Biochemist: How does a binder grip a surface rich in greasy, flexible methionines, with polar and charged groups scattered among them? That is the problem posed by this site on a short-chain dehydrogenase/reductase (SDR) from the Terrabacteria group.

The target sequence is: MDFAGKTALVTGSGAIGGLGHATARVLAAQGADLILTGTDPERGAQVVRDLTSGETTGTVRFVTADVTDPAAVQRLAEDAGAVDILINNASVMTFAPTTEQDLASYDASFAVNVRAPFLLTAQLAPKMAASGGGSIVNVSSTAAGLGMPGMAVYGATKTALESLTRTWAAEFASSGVRVNAVAPGPMRTSKVVAAMGPDMGGMGLTTALKRTADPDEVAHVVAFLAGDRAGYVTGAVVAADGGRTAI

The starting minibinder is: MKSKEEFLEKALTYAYGLAYFEAERLRGGDSPDAKKAEKKLAKKAEKLAKLAEKNGIKVKFDPEKKRFIFYS

A model of the two together, with the target as the first chain:
């Protein structure tokens, strides 16, 4: 049980079928106590029921929080306390040509994808340090490394998060807190499958592996970076994209 | 399906996929199978935009550029 006695806060984990849910499941299966969060308490309750319906040894609880609100992020960090693992997975995406991007979507994207991880890290990393260390995993995207017309804001927010990953790794290394990012490629979340079908419109054809990923495949990379077996890994951005960005 | 919110989530997913294929095409790396897949996705996106328009959502799809156009 690699995560027995460890507490993990996983953001963007308040719905069945996403990466946050899959990551929480992988951690729970390895003995972690989980703090889940999202905006809808009914969907959050469904995730808690799913994670506790099997043979799990850790606790699972859900905290409703709108991470576009800085005060809500601060309350979430206070509620979470001294966690061992922070998974910054909450994300929003917007699409527009640069010349047509509305400011509300721009601001919301930075608030969720950049500022919320920033505020959580600022509050939680010192508590991790005081408790003997910890691990932060930021969920980026292959969009940070690709010129995707219409995705300027989304790609910018993920690149910012990758930059923060490196800076936080340097800042917190002496405190025993490691900070890494995962950059997923095309992944078959329930929302994407419902929208595009199980082949995700053929997006897997652009990868070296010629397929899309099950969310569990990416969740295992997140869990590896979160765990003690990754003890020499900090400041890394790990592509989990079927080789898409290597070719 | 709930009306505007569900449409916008689905449209955003299609827009991401189309932008993802466009990045591959712009680099000259797309295979014949990837080009066929992009065209199929663009047709689905065009149908989605027509359905949304029938339900009062201000959106069009440009089949040449393979992009959604949102207007007020």
């Amino acid at each position: 049980m690699d995560f027995a006695g460890k507490t993990a806060l996983v953001t963007g984990s308040g719905a069945i079928g996403g990466l946050g849910h899959a990551t929480a499941r992988v951690l729970a299966a390895q003995g972690a106590d989980l703090i889940l969060t999202g905006t809808d308490p009914e969907r959050g309750a469904q995730v808690v029921r799913d994670l506790t319906s099997g043979e799990t040894t850790g606790t699972v609880r859900f905290v409703t929080a709108d991470v576009t609100d800085p005060a809500a992020v601060q309350r979430l960090a206070e509620d979470a306390g001294a966690v061992d693992i922070l998974i910054n997975n909450a994300s929003v995406m917007t699409f527009a040509p640069t010349t047509e991007q509305d400011l509300a979507s721009y601001d919301a994207s930075f608030a969720v994808n950049v500022r919320a991880p920033f505020l959580l890290t600022a509050q939680l990393a010192p508590k991790m340090a005081a408790s003997g260390g910890g691990s932060i995993v930021n969920v980026s995207s292959t969009a940070a490394g690709l010129g995707m017309p219409g995705m300027a804001v989304y790609g910018a927010t993920k690149t910012a998060l990758e930059s923060l990953t490196r800076t936080w790794a340097a800042e917190f290394a002496s405190s025993g807190v490691r900070v890494n990012a995962v950059a997923p490629g095309p992944m078959r979340t329930s929302k994407v499958v419902a929208a595009m079908g199980p082949d995700m419109g053929g997006m897997g054809l652009t990868t070296a592996l010629k397929r899309t990923a099950d969310p569990d495949e990416v969740a295992h990379v997140v869990a590896f970076l979160a765990g003690d077996r990754a003890g020499y890994v900090t400041g890394a951005v790990v592509a989990a994209d079927g080789g898409r960005t290597a070719i | 399906m709930k009306s505007k919110e569900e449409f916008l989530e689905k449209a955003l997913t299609y827009a991401y996929g189309l932008a993802y294929f466009e990045a591959e095409r712009l680099r000259g790396g797309d295979s014949p199978d990837a080009k066929k897949a992009e065209k199929k996705l663009a047709k689905k996106a065009e149908k989605l935009a027509k359905l949304a328009e029938k339900n009062g959502i201000k959106v069009k799809f440009d089949p040449e550029k393979k992009r959604f156009i949102f207007y007020s």

Structural biologist: It lays its first helix across the site, with its second helix at the edge. However plausible, all the structures and binding effects here are computed, not measured.

Biochemist: What happens with the binder edits Ala19 to Ser and Phe21 to Val?

Structural biologist: The mutant ranks lower. Ser19 adds a hydrogen bond to the backbone of target Pro149, but Val21 only grazes the patch around target Met203 and Thr206 that phenylalanine covers. Either edit could be responsible.

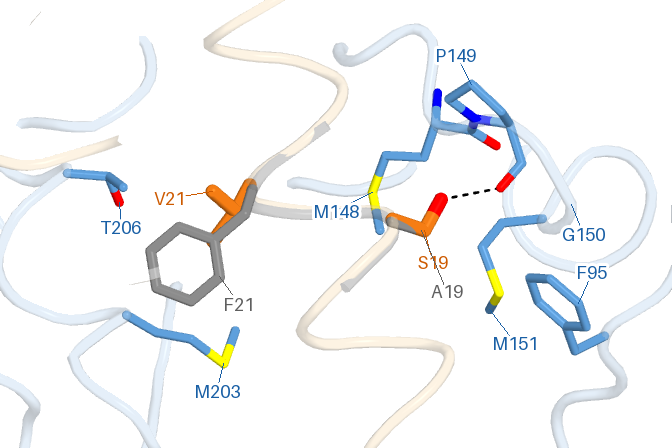
Ala19 to Ser and Phe21 to Val near target Pro149 and Thr206, with old side chains gray, new ones orange and target residues blue. Here and below, any dashes link polar atoms that lie close in one sampled model; the discussion ignores those that don't recur across predictions.

Biochemist: And Tyr14 to Ala, Ala19 to Gly and Ala23 to Ile?

Structural biologist: Predicted affinity is far lower, with no reliable pose. In the parent sequence, Tyr14 hydrogen-bonds to the backbone of target Ala195, and both alanines meet target Met148. Losing a ring, loosening the helix or crowding the methionine could each contribute.

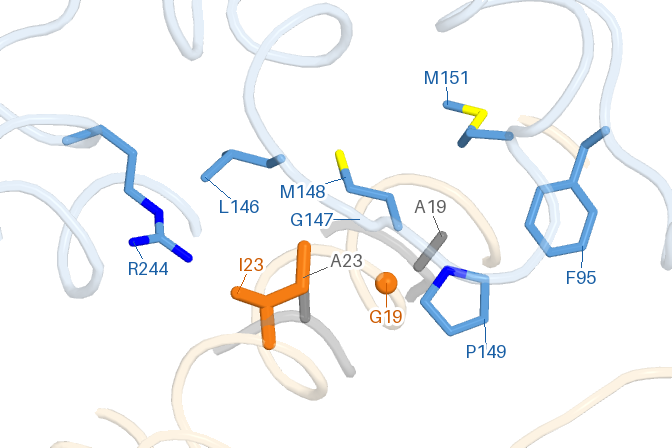
Ala19 to Gly and Ala23 to Ile beside target Met148.

Biochemist: What about Arg27 to Tyr, Ala37 to Gln and Leu41 to Glu?

Structural biologist: This mutant ranks much lower, and its placement is uncertain. Arg27's unfavorable proximity to target Arg244 goes, but the second helix gains bulk near target Gly202 and puts a charge where leucine touches target Met196, both possible liabilities.

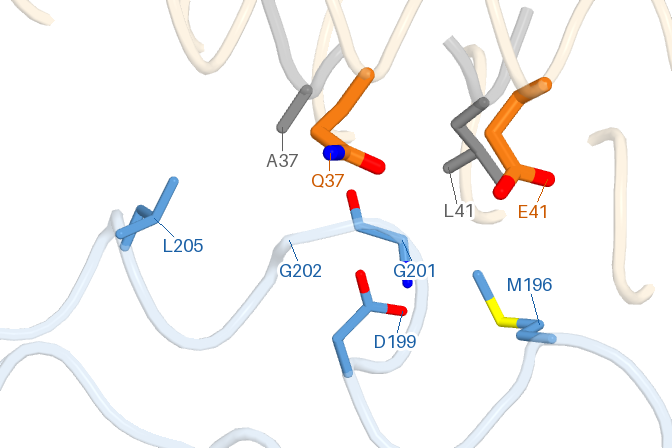
Ala37 to Gln and Leu41 to Glu near target Met196 and Gly202.

Biochemist: Suppose Tyr16 goes to Leu and Glu22 to Phe.

Structural biologist: That is expected to reduce affinity sharply, leaving no trustworthy pose. Tyr16 nestles among target Met93, Met148, Met151, Tyr154 and Met203 and hydrogen-bonds to target Ser141. Leucine lacks its reach and hydroxyl, though replacing Glu22 beside target Pro149 may also matter.

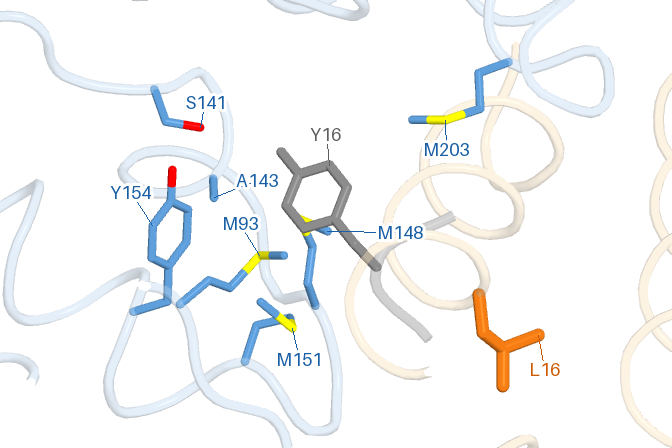
Tyr16 to Leu, overlaid on the parent's pose, near target Met93, Ser141 and Met148.

Biochemist: How about Tyr20 to Phe with Lys40 to Met?

Structural biologist: The modelled interaction gets stronger, so this becomes the parent sequence. Phe20 gives up the hydroxyl and its hydrogen bond to target Thr206, but still lies against target Leu146, Met148, Pro186 and Met203, with a backbone hydrogen bond to target Arg244. This greasy pocket may prefer a plain ring. Neither residue at position 40 makes steady contact, though that edit could contribute.

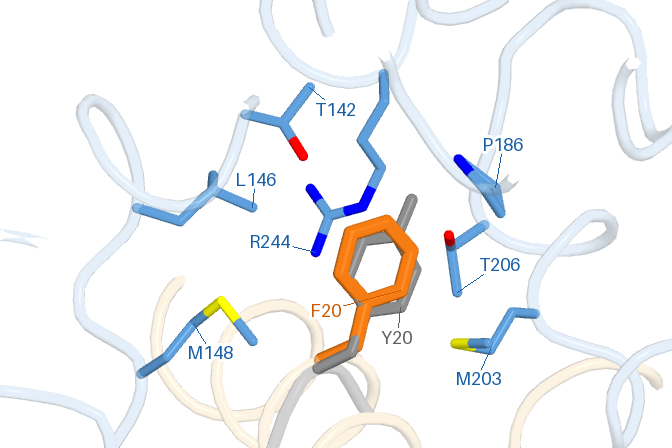
Tyr20 to Phe among target Leu146, Met148, Pro186 and Arg244.

Biochemist: What comes of Glu22 to Leu, Asp33 to Glu and Arg67 to Lys?

Structural biologist: They are predicted to diminish binding greatly. Yet Leu22 still touches target Pro149, Glu33 leans more on target Leu205, and Lys67, on a binder strand, gains a salt bridge to target Glu100. The contacts don't explain the drop.

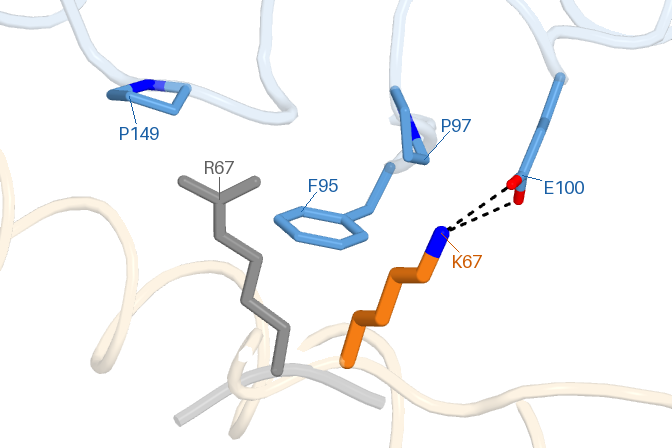
Arg67 to Lys near target Pro97 and Glu100.

Biochemist: And Ala15 to Ser with Arg27 to Lys?

Structural biologist: The mutant ranks higher, and both edits are kept. Ser15 meets target Phe95 as alanine does. Lys27, like arginine, hydrogen-bonds to the backbone of target Ile247 and sits near the positive target Arg244. Such similar contacts leave the gain unexplained.

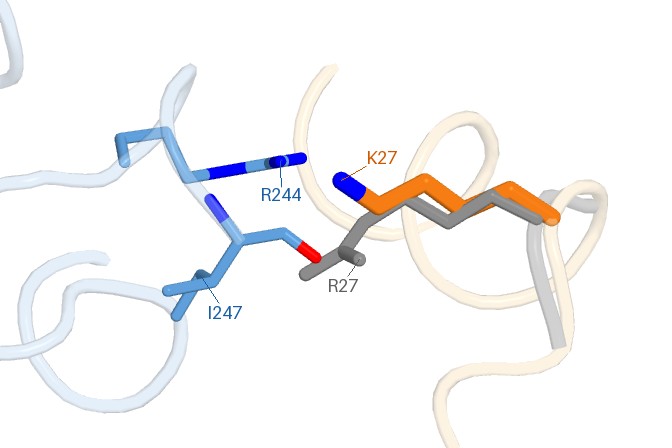
Arg27 to Lys beside target Arg244 and Ile247.

Biochemist: What do Thr13 to Gln, Phe21 to Val and Glu46 to Lys do?

Structural biologist: They are expected to enhance affinity, giving a new parent sequence. Gln13 keeps target Ala195 and Met196 but loses Val192, Val21 retains only target Thr206, and position 46 has no lasting contact. On the second helix, Asp33 gains a salt bridge to target Lys210 and joins binder Lys36 against target Leu205. That may compensate, and Val21 appears tolerable in this company.

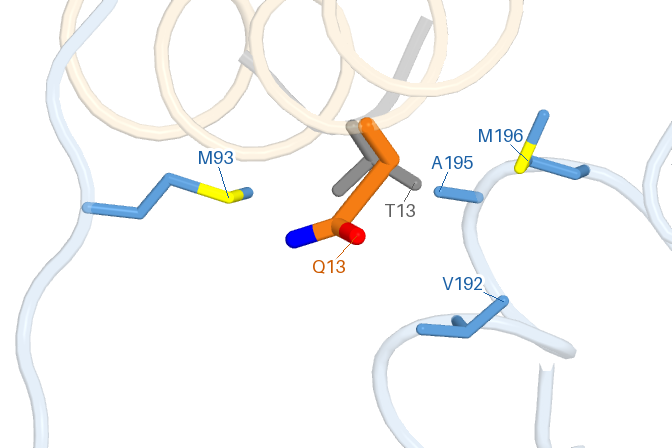
Thr13 to Gln near target Val192, Ala195 and Met196.

Biochemist: What if Ala19 to Ser is paired with Glu24 to Ile?

Structural biologist: Predicted affinity is lower. Ser19 hydrogen-bonds to the target backbone at Met148 and Pro149, while Ile24 touches target Arg244 without glutamate's salt bridge. Binder Phe20 and Lys27 also lose hydrogen bonds. Both Ser19 mutants fall behind, hinting that alanine suits this nonpolar spot better.

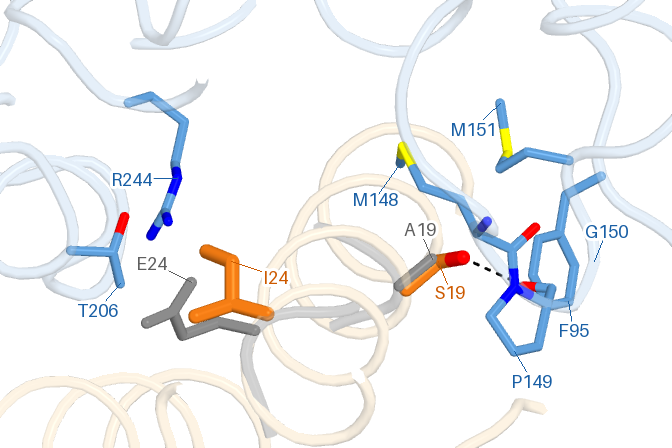
Ala19 to Ser and Glu24 to Ile near target Met148, Pro149 and Arg244.

Biochemist: And Tyr14 to Val with Glu24 to His?

Structural biologist: The ranking is about level, so the parent sequence stays. Val14 keeps target Met196 but loses the hydrogen bond to target Ala195. His24 rests against target Thr206 and Arg244 with no salt bridge. Neither lost bond seems indispensable, though new contacts, including binder Lys44 with target Met196, may offset them.

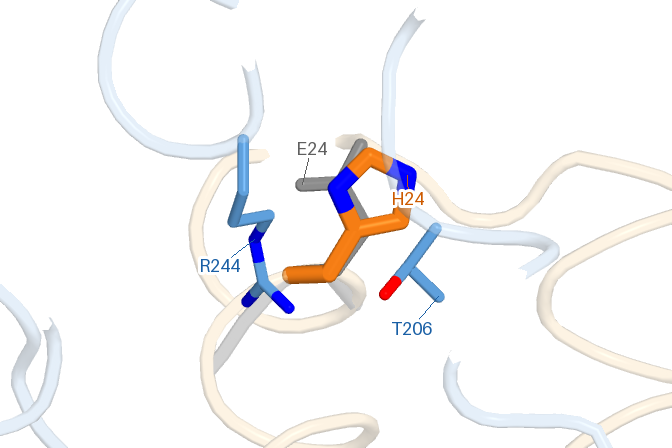
Glu24 to His beside target Thr206 and Arg244.

Biochemist: How does Glu24 to Ala fare with Lys27 to His?

Structural biologist: The modelled interaction gets weaker. Ala24 keeps target Thr206 but no longer reaches Arg244, and His27 loses the hydrogen bond to target Ile247, merely brushing Gly147. Shortening both side chains may leave this end of the helix poorly held.

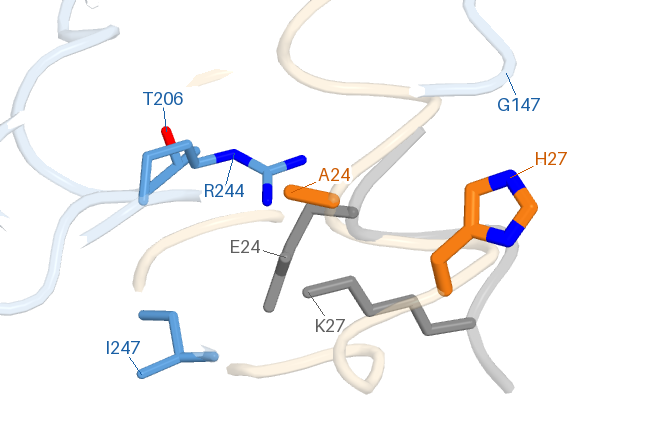
Glu24 to Ala and Lys27 to His near target Gly147, Arg244 and Ile247.

Biochemist: What about Tyr16 to Glu, Asp33 to Leu and Met40 to His?

Structural biologist: This ranks far lower, without a dependable pose. In the parent's arrangement, Glu16 would bury a charge among methionines, which is usually costly. Leu33 also cannot pair with target Lys210, and His40 replaces a methionine now lying over target Gly201 and Gly202, so the blame may be shared.

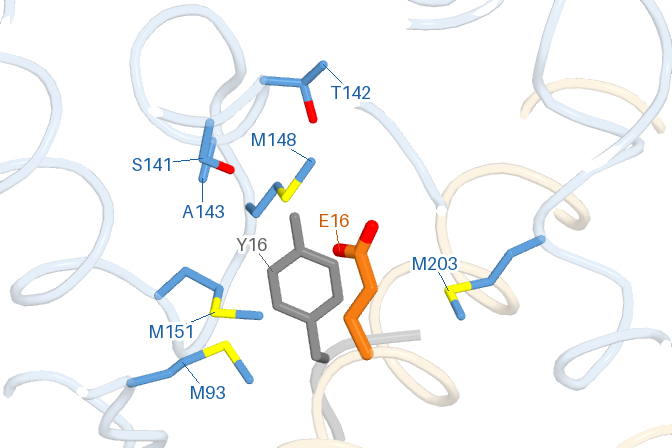
Tyr16 to Glu among target Met93, Ser141, Met148 and Met151.

Biochemist: And Phe20 to Gln, Ala37 to Leu and Met40 to Gln?

Structural biologist: Predicted affinity is much lower, and no convincing complex emerges. A polar amide probably substitutes poorly for Phe20's ring, while the other edits add bulk and polarity opposite target Gly202.

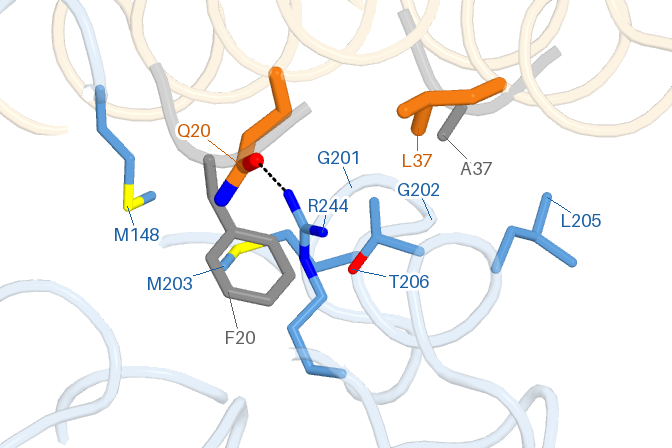
Phe20 to Gln and Ala37 to Leu near target Met148, Gly202 and Met203.

Biochemist: What follows from Ser15 to Gly and Leu26 to Glu?

Structural biologist: The pair is predicted to diminish binding substantially. Gly15 hardly reaches target Phe95, Glu26 abandons leucine's contact with target Pro149, and binder Tyr16 loses its hydrogen bond. Less nonpolar contact and a floppier helix are plausible causes.

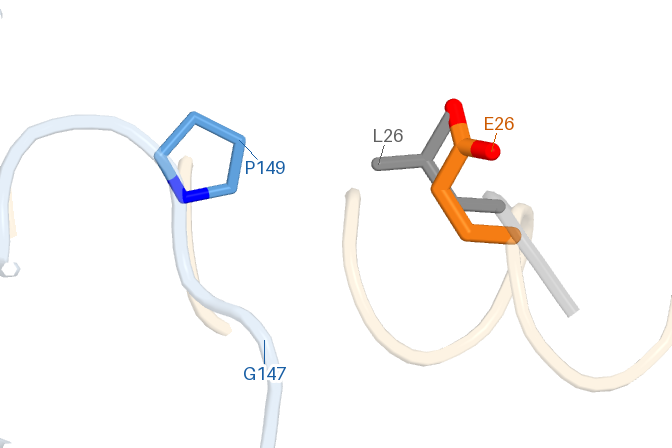
Leu26 to Glu near target Gly147 and Pro149.

Biochemist: How about Phe20 to Leu with Ala23 to Gln?

Structural biologist: The mutant ranks lower. Gln23 gains a hydrogen bond to target Arg244, but Leu20 loses target Leu146 and Pro186, and binder Tyr16 lets go of target Ser141 and Tyr154. Leucine may underfill the pocket, or glutamine may displace the helix.

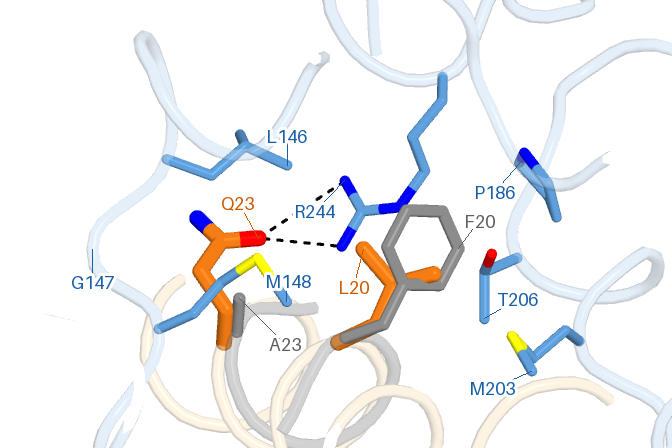
Phe20 to Leu and Ala23 to Gln near target Leu146, Pro186 and Arg244.

Biochemist: And Glu24 to Thr with Ala37 to Leu?

Structural biologist: The modelled interaction gets much weaker. Thr24 trades the salt bridge for a hydrogen bond to target Arg244. Leu37 still meets target Gly202, but binder Leu12 and Tyr14 lose target Phe95 and Ala195, respectively. Every mutant enlarging position 37 fares badly, suggesting crowding, though none isolates that edit.

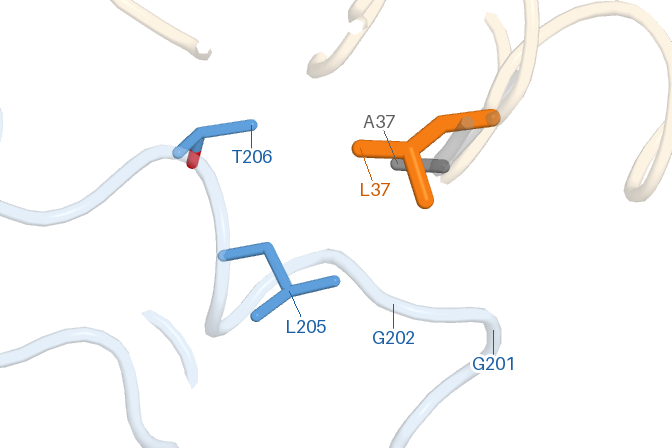
Ala37 to Leu beside target Gly201, Gly202 and Leu205.

Biochemist: Which design comes out best overall?

Structural biologist: The one carrying Thr13 to Gln, Ala15 to Ser, Tyr20 to Phe, Phe21 to Val, Arg27 to Lys, Lys40 to Met and Glu46 to Lys. It ranks far higher than the start, with a confidently predicted interface.

Its sequence is: MKSKEEFLEKALQYSYGLAFVEAERLKGGDSPDAKKAEKMLAKKAKKLAKLAEKNGIKVKFDPEKKRFIFYS

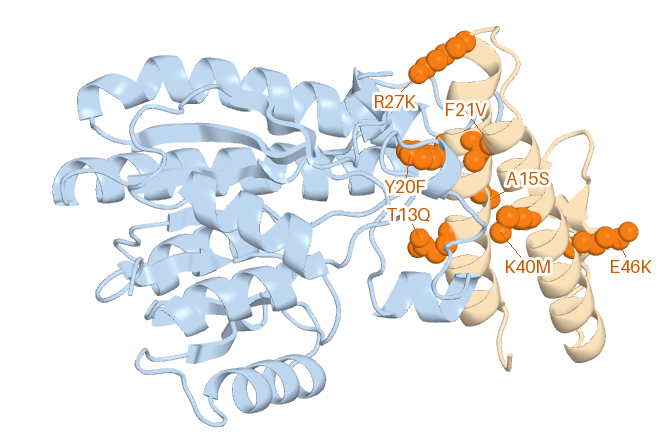
The final complex, with the target pale blue, the binder pale orange and side chains that differ from the start as orange spheres.

Biochemist: So what does this target want from a binder?

Structural biologist: The predictions favor an aromatic core on the first helix: Tyr16 among the target's methionines, reaching its Ser141, and Phe20 against its Leu146 and Pro186. Around that, they favor small residues at binder positions 15, 19 and 23, and leucines at 12 and 26 covering target Phe95 and Pro149. At the rim, binder Lys27 reaches the target backbone, and position 24 takes glutamate, or apparently histidine, beside target Arg244. The second helix adds Asp33 opposite target Lys210, with Ala37 and Met40 over the target's glycines.

Since the edits come in groups, these preferences are inferences. They argue against smaller or charged replacements for the core rings, glycine in the first helix and bulk at position 37, and against assuming that an extra hydrogen bond or salt bridge will raise predicted affinity.